# Nanobody variants against valyl-tRNA synthetase

Target sequence, from valyl-tRNA synthetase: MRVFLATVAGCLLATTAFAAQARALSQNERQVCGWGSQIAAEAQQAKLSGVTLYATRKRLQARKFDKPWMRMTAFGITEQTYNSRSQLKPAAIKQTYYEQCAQHAVAKR

Starting nanobody, numbered sequentially along the chain: DVQLVESGGGLVQPGGSLRLSCAASGFTSSILYMGWFRQAPGKEREFIGAINQDGDEKFYAVSVKGRFTISRDNSKNTLYLQMNSLRPEDTAVYYCAAFVSGYTFFFAGSLYWGQGTLVTVSS

The two are predicted to dock like this:
Amino acid sequence: MRVFLATVAGCLLATTAFAAQARALSQNERQVCGWGSQIAAEAQQAKLSGVTLYATRKRLQARKFDKPWMRMTAFGITEQTYNSRSQLKPAAIKQTYYEQCAQHAVAKR
Amino acid sequence: DVQLVESGGGLVQPGGSLRLSCAASGFTSSILYMGWFRQAPGKEREFIGAINQDGDEKFYAVSVKGRFTISRDNSKNTLYLQMNSLRPEDTAVYYCAAFVSGYTFFFAGSLYWGQGTLVTVSS
């Protein structure tokens, strides 16, 4: 009983903090940041798996993107990720990217 | 302070050539990629090509490959687009774009846009 209440309260506090951040973003901004965070996670996974930047670039070149800005953005995110010495797991990179994307989108308004 | 300024647009006949320039100024972080986009009337903005910072990777849309050449002069911080064998369907406003790295390596895609230069390909 106490453990469940503390867990639910902890989740609610964490979700209200993220909900406040999400309410500052438009739906388009949330989709853009979500998309970019996924690209960053994929690049980190490839890097940690020993895939060369050259090979990852070739995969991106062949990839279909739904919006005109996505390809160049994906190249930039990928090069930035490979230039980093970070050994963080892809999930941690995804979260960090999303948070920084959200902060930047709010600051740009 | 941050600016991308395109120039070199104009009216040209089909089969002609035109060279666009994009001068970048005021950037304090590295510009990891520069690229060209275009937007024809009533259409979505279309990717044309991009070049990385070192110039050793160039990418082109299928519609322009073989006709357009992208290049970059880092001493002038200027991006170029050489357009050859121009067709009426190349008529559009051409935009320069730059992807700038953030201070942290995970900064979310600062993609900056120029104001555009009009290219009209018509008889």
């Amino acid at each position: 009983m106490r453990v469940f209440l503390a867990t639910v309260a902890g989740c609610l506090l964490a979700t209200t903090a993220f909900a406040a951040q999400a309410r500052a973003l438009s739906q388009n901004e949330r989709q853009v940041c979500g998309w970019g965070s996924q690209i960053a996670a994929e690049a980190q996974q490839a890097k940690l798996s020993g895939v060369t930047l050259y090979a990852t670039r070739k995969r991106l070149q062949a990839r279909k993107f739904d919006k005109p800005w996505m390809r160049m953005t994906a190249f930039g995110i990928t090069e930035q990720t490979y230039n980093s010495r970070s050994q963080l797991k892809p999930a941690a990179i995804k979260q960090t990217y999303y948070e920084q994307c959200a902060q930047h989108a709010v600051a740009k308004r | 302070d941050v600016q991308l300024v395109e120039s070199g647009g104009g009216l040209v006949q089909p089969g002609g050539s035109l060279r666009l320039s994009c001068a970048a100024s005021g950037f304090t972080s590295s510009i990891l990629y520069m690229g060209w986009f275009r937007q024809a009337p009533g259409k979505e903005r279309e990717f044309i090509g991009a070049i990385n910072q070192d110039g050793d990777e160039k990418f082109y849309a299928v519609s322009v490959k073989g006709r357009f050449t992208i290049s970059r002069d880092n001493s002038k911080n200027t991006l170029y687009l050489q357009m050859n064998s121009l067709r009426p369907e190349d008529t559009a406003v051409y935009y320069c774009a730059a992807f700038v790295s953030g201070y942290t390596f995970f900064f979310a895609g600062s993609l900056y846009w120029g104001q555009g230069t009009l290219v009209t390909v018509s008889s």

Every structure and outcome here comes from computation, and none is measured.

## L111->D

In the starting design, our first baseline, binder L111 in CDR3 rests against target W69 and M72. Does the L111->D variant gain or lose affinity?

It is predicted to lose affinity, so L111 stays. The variant cannot be placed reliably on the target, probably because a charged carboxylate is a poor partner for these two nonpolar side chains.

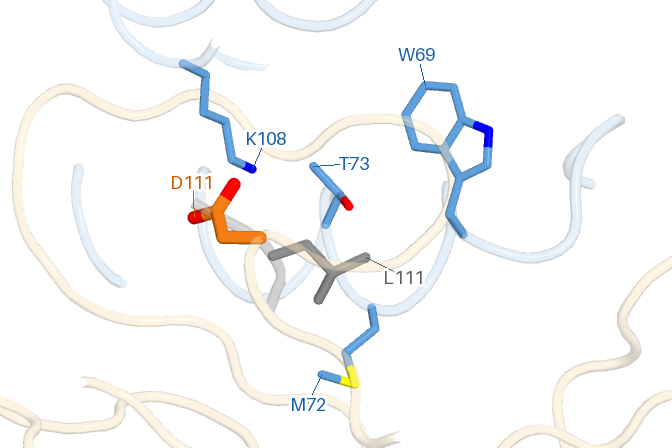
L111->D is overlaid on the baseline pose, with the old side chain gray, the new one orange and target W69, M72, T73 and K108 blue. Here and below, any dashes link polar atoms that lie close in one sampled model; some don't hold up in repeat predictions, and the text doesn't count them.

## E57->D

Binder E57 in CDR2 lies against target R57 and forms a salt bridge with it. Would E57->D compromise the binder's hold?

Unlikely; the predicted hold tightens greatly, and this variant becomes the baseline. D57 keeps the salt bridge and also meets target F75. Binder D56 now pairs with target R57, binder N52 hydrogen-bonds to target E79, and binder L32 reaches target Q80, although binder F59 leaves target Q61. The shorter acid may let CDR2 settle closer without sacrificing charge.

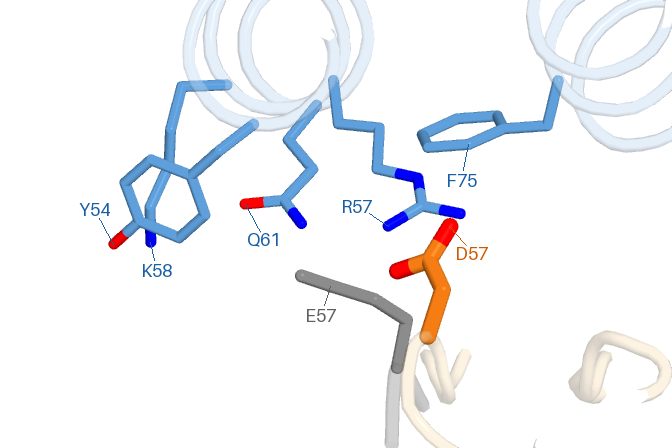
E57->D is shown with target Y54, R57, K58, Q61 and F75.

## F105->L

Binder F105 in CDR3 sits against S86 in a target loop. What would you expect from F105->L?

Expect roughly unchanged binding; the baseline keeps F105. The leucine only grazes target Q80 and S84, which suggests that the ring's contact with S86 contributes little.

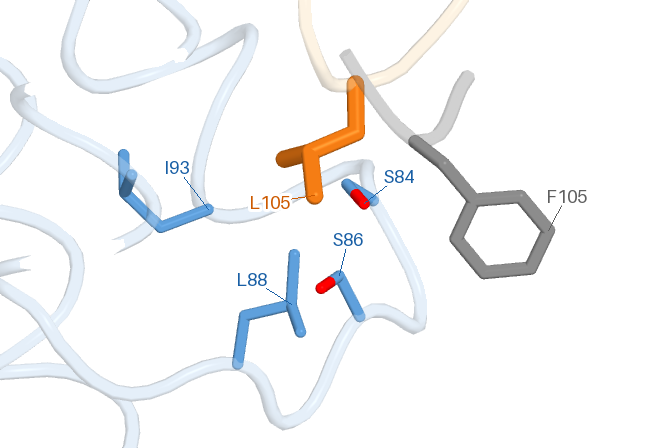
F105->L is shown with target S84, S86, L88 and I93.

## Y33->F

Binder Y33 in CDR1 lies across target M72, F75, G76 and E79, and hydrogen-bonds to E79. Tighter or looser binding after Y33->F?

Much looser, by prediction, so Y33 remains. Phenylalanine keeps the ring contacts but cannot make the hydrogen bond. Binder N52, D56 and D57 also lose their respective links to target E79, R57 and F75. In this baseline, the hydroxyl seems to help align a wider set of contacts.

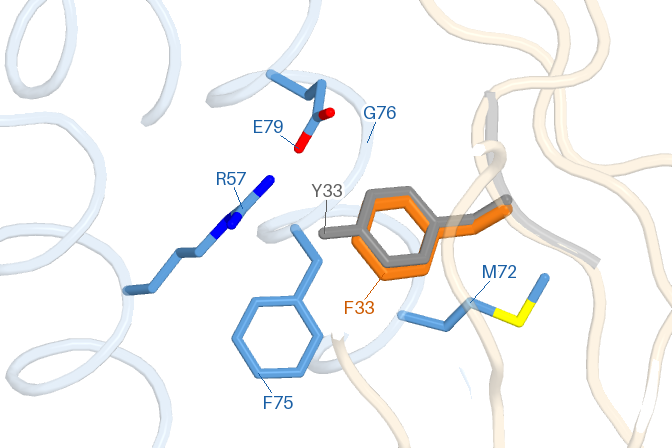
Y33->F appears beside target R57, M72, F75, G76 and E79.

## Y112->L

Binder Y112 in CDR3 just brushes target H104 and K108. What does Y112->L do to binding?

It weakens predicted binding and is not kept. L112 makes no lasting target contact, while binder N52 loses its bond to target E79 and binder D57 parts from target F75. Changes so far away suggest that tyrosine supports the binder's shape or seating.

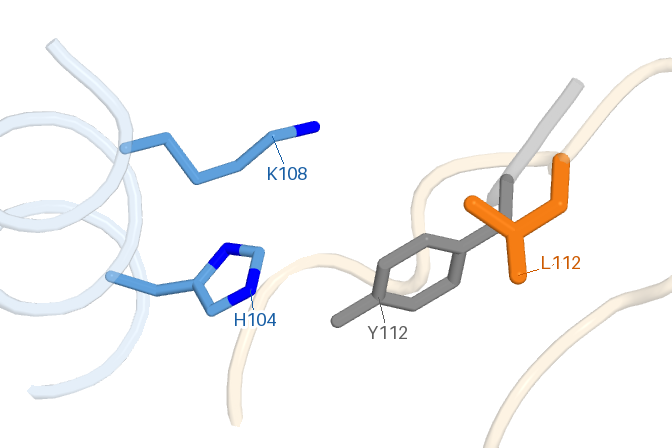
Y112->L appears beside target H104 and K108.

## G102->D

The backbone of binder G102 in CDR3 hydrogen-bonds to target Q80. Does G102->D gain or lose affinity relative to the baseline?

It loses affinity in the model, and G102 stays. D102 bonds to target H104 and binder S101 picks up target Q80, but the bond from binder N52 to target E79 disappears. Glycine may permit a loop shape that is worth more than the new hydrogen bonds.

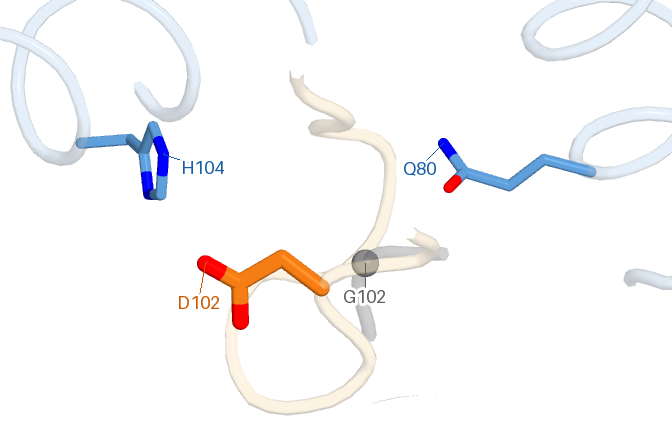
G102->D is drawn with target Q80 and H104.

## F99->L

Binder F99 in CDR3 covers T73, G76 and I77 on a target helix. Would F99->L compromise the hold?

Yes, the predicted hold suffers badly, so F99 is retained. Leucine contacts target M72 instead, and binder R45 meets target P68, while binder N52, D56 and D57 each lose a contact. With no side chain, target G76 leaves a shallow patch on the helix that a flat ring probably covers better than a branched chain.

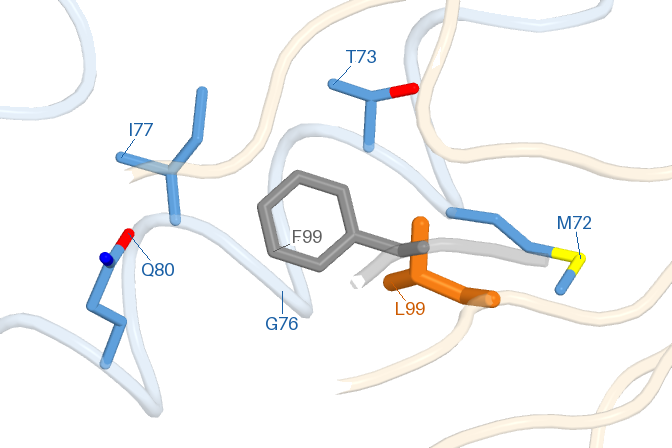
F99->L is drawn with target M72, T73, G76, I77 and Q80.

## S101->I and Y112->F

In the binder's CDR3, S101 lightly touches target Q80, and Y112 skims target H104 and K108. What would you expect if S101->I and Y112->F were applied together?

Expect much weaker binding; neither replacement carries forward. Neither new side chain holds a steady target contact. Binder L32 gains target G76, but binder N52, D56 and D57 again lose contacts. Both replacements remove a hydroxyl, which may disturb the loop, though this step cannot separate their effects.

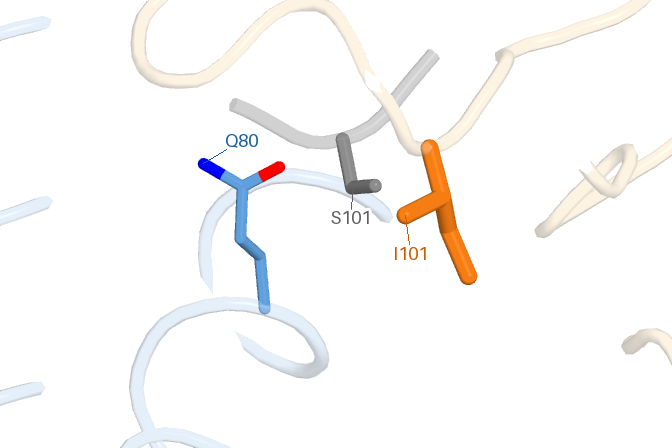
S101->I is shown near target Q80.

## G35->F

Binder G35 in CDR1 makes only glancing contact with target M72. Tighter or looser binding after G35->F?

Tighter, the model predicts, and F35 joins the baseline. Its ring settles against target M72, probably filling space that glycine leaves empty. Binder D57 gains a hydrogen bond to target Q61, binder F59 returns to that glutamine, and binder W113 meets target P68.

The gain comes even though binder Y33 gives up target M72 and G76 and its hydrogen bond to target E79. That bond therefore appears dispensable in this arrangement.

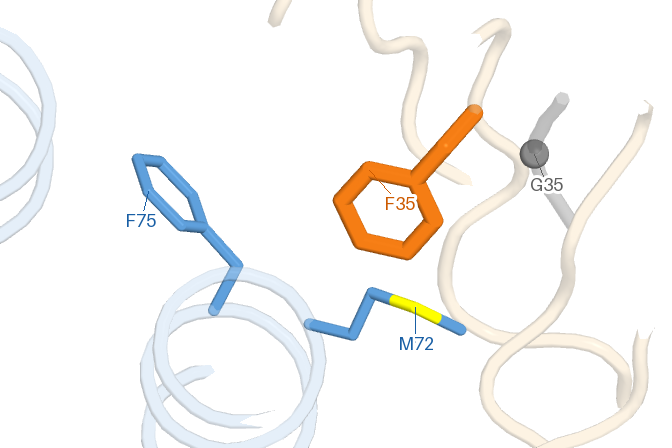
G35->F is shown near target M72 and F75.

## F59->L

Binder F59 in CDR2 leans on target Q61 and F75. What does F59->L do to binding?

It weakens computed binding, so the baseline keeps F59. Leucine touches the same two residues, and the contacts alone do not explain the loss. An aromatic ring may simply offer target F75 a broader surface.

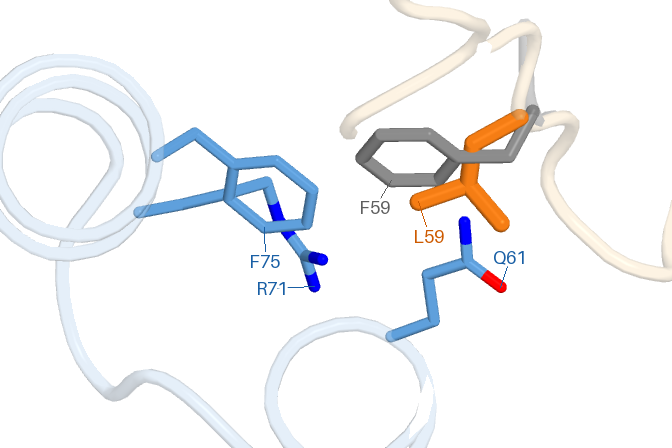
F59->L appears with target Q61, R71 and F75.

## F105->Y

In the current baseline, binder F105 only grazes target Q80. Does the F105->Y variant gain or lose affinity?

It loses a great deal of predicted affinity and is set aside. The model finds no dependable binding arrangement. Since leucine is tolerated here in the previous baseline, the added hydroxyl is a likelier cause than any need for phenylalanine, but the contacts give no clear explanation.

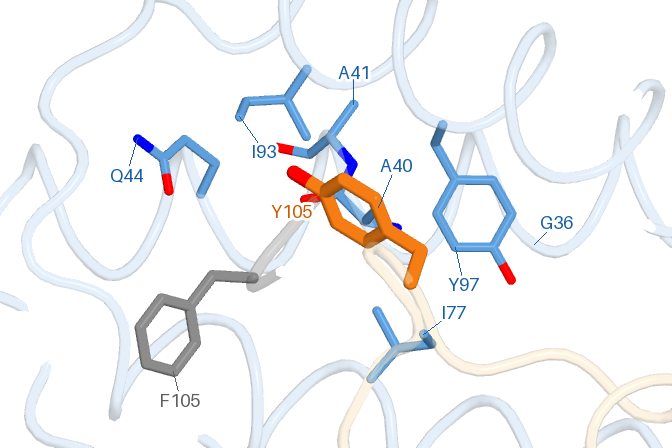
F105->Y is overlaid on the baseline pose, with target G36, A40, A41, Q44, I77, I93 and Y97.

## L32->H

Binder L32 in CDR1 nestles against target Q80. Would L32->H compromise the hold?

Yes, severely, according to the prediction, and L32 stays. The variant's position on the target becomes uncertain. Leucine probably fits against the carbon portion of the glutamine side chain in a way that a flat, polar imidazole cannot copy.

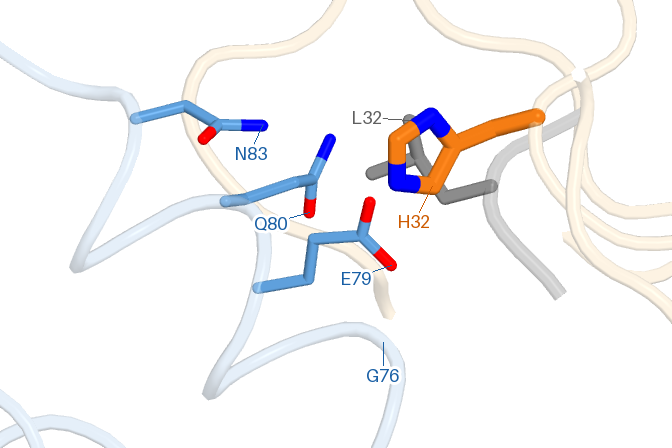
L32->H appears with target G76, E79, Q80 and N83.

## F99->I

Binder F99 still spans target T73, G76 and I77. What would you expect from F99->I?

Expect far weaker binding, leaving the baseline unchanged. No trustworthy complex emerges. Isoleucine and leucine are both hydrophobic and both fare poorly here, so this stretch of helix seems to need the reach and flat face of the ring.

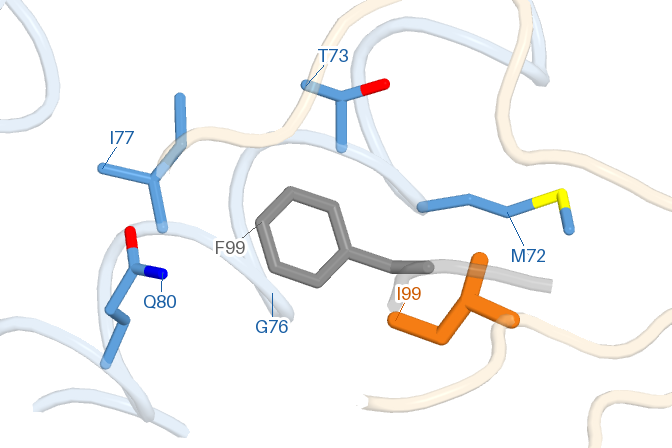
F99->I is shown with target M72, T73, G76, I77 and Q80.

## Y33->L

Binder Y33 now rests on target F75 and E79 without its earlier hydrogen bond. Tighter or looser binding after Y33->L?

Far looser in the model, so tyrosine is kept. The leucine variant has no well-defined placement. With no hydrogen bond left to lose at this position, the result suggests that tyrosine's size and shape matter too.

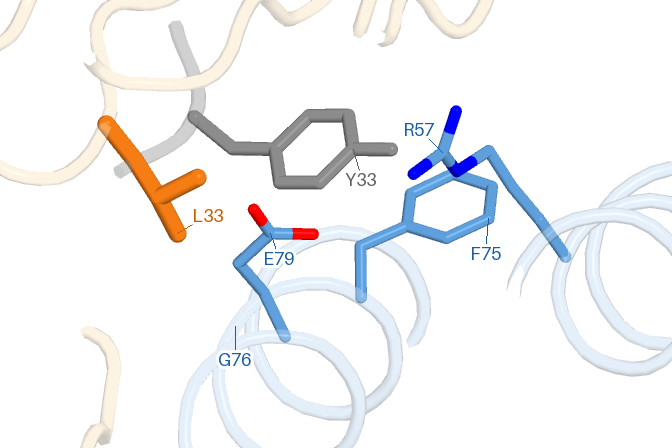
Y33->L is drawn beside target R57, F75, G76 and E79.

## D56->W

Binder D56 in CDR2 forms a salt bridge with target R57. What does D56->W do to binding?

It sharply weakens predicted binding, and D56 remains. The model cannot seat the variant with confidence. Tryptophan removes a negative charge beside the arginine and adds considerable bulk to the loop, and either change could be responsible.

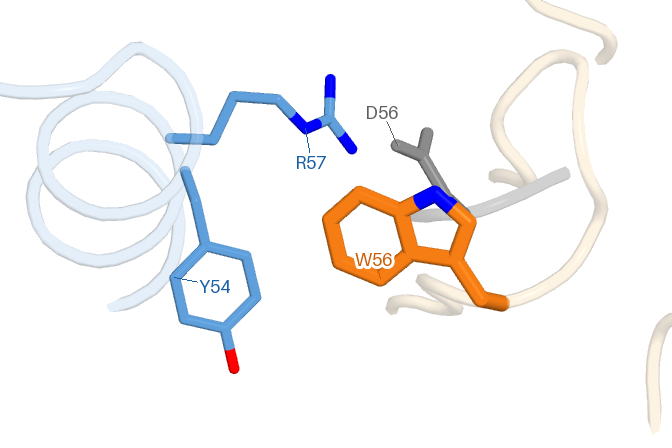
D56->W is drawn beside target Y54 and R57.

## L32->G

Binder L32 lies against target Q80 in the baseline. Does the L32->G variant gain or lose affinity?

Its computed affinity falls steeply, so leucine stays. No reliable binding geometry is found. Glycine removes the contacting side chain and may make CDR1 more flexible. Together with the histidine result, this points to a need for nonpolar bulk of a suitable shape.

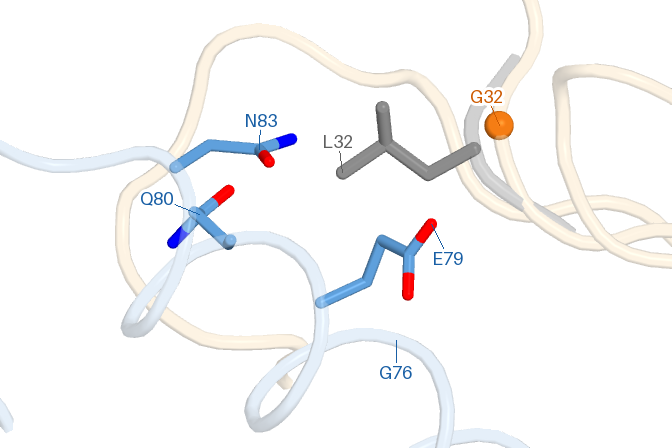
L32->G is overlaid on the baseline pose, with target G76, E79, Q80 and N83.

## Y33->I

The ring of binder Y33 contacts both F75 and E79 on the target helix. Would Y33->I compromise the hold?

Yes, the modelled hold is much weaker, and the replacement is dropped. Isoleucine keeps only target F75. Binder N52 and D57 lose their hydrogen bonds to target E79 and Q61, and binder D56 loses its salt bridge to target R57. Phenylalanine, leucine and isoleucine all fall far short, suggesting that the whole tyrosine helps to position the neighboring CDR2.

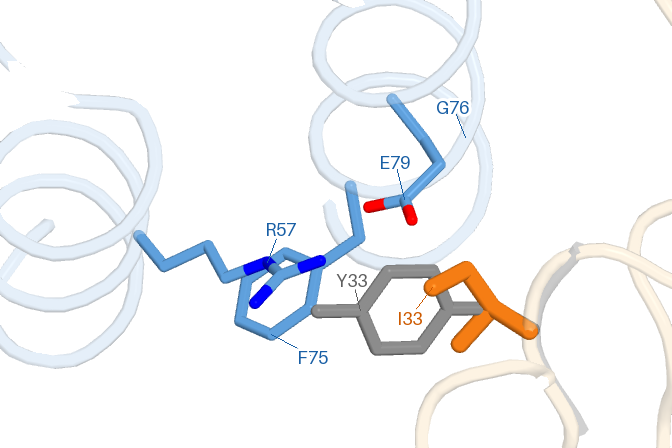
Y33->I is shown with target R57, F75, G76 and E79.

## N52->P and F105->R

Binder N52 in CDR2 hydrogen-bonds to target E79, while binder F105 in CDR3 brushes target Q80. What would you expect if N52->P and F105->R were applied together?

Expect stronger binding, probably; both replacements enter the baseline. P52 trades the hydrogen bond for contact with target R57, and R105 only skims target Q80 and S84. Binder D54 takes over from D56 in pairing with target R57, binder D57 meets target Y54, and binder L32 adds target E79.

Proline may stiffen CDR2 in a useful shape, and arginine may suit the polar edge of the interface. Neither is tested alone, so the gain belongs to the pair.

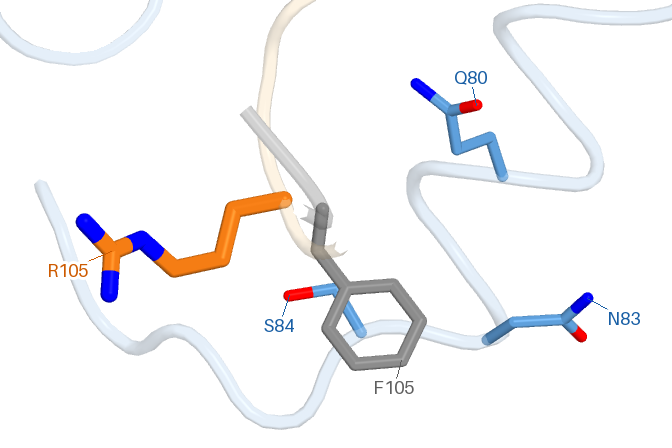
F105->R is shown with target Q80, N83 and S84.

## The design with G35->F, N52->P, E57->D and F105->R

This last baseline ranks best overall. Its interface is confidently modelled, and its predicted binding is far better than that of the starting design.

Final nanobody sequence: DVQLVESGGGLVQPGGSLRLSCAASGFTSSILYMFWFRQAPGKEREFIGAIPQDGDDKFYAVSVKGRFTISRDNSKNTLYLQMNSLRPEDTAVYYCAAFVSGYTRFFAGSLYWGQGTLVTVSS

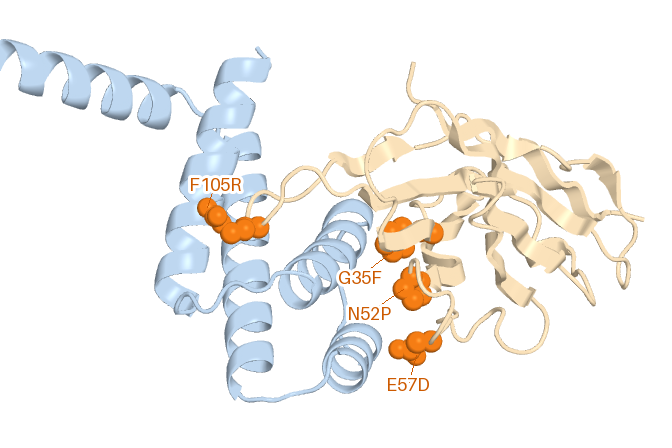
The whole final complex has the target in pale blue and the binder in pale orange, with side chains that differ from the start as orange spheres.

## What this target wants from a binder

The predictions favor broad hydrophobic coverage of the target's helical surface from P68 to Q80. Binder F35 covers target M72 and F75, binder F99 lies over target T73, G76 and I77, and binder Y33 and F59 also meet target F75. Keep tyrosine at 33, phenylalanine at 35, 59 and 99, and leucine at 32 and 111. Framework F37, F47 and W113 and CDR3 residues 106 to 108 extend the binder's contact surface, although no step tests them.

Near target R57 and K58, the predictions favor a compact, acidic CDR2. Aspartate outranks glutamate at binder position 57, and in the final model it pairs with target K58 while binder D54 pairs with target R57. Binder P52 and R105 are supported only as a combination.

The predictions argue against exchanging the rings at binder 33, 59 or 99 for branched chains, putting an acid at 102 or 111, or introducing tryptophan at 56 or tyrosine at 105. They also favor keeping binder Y112, which appears to matter despite having little contact with the target.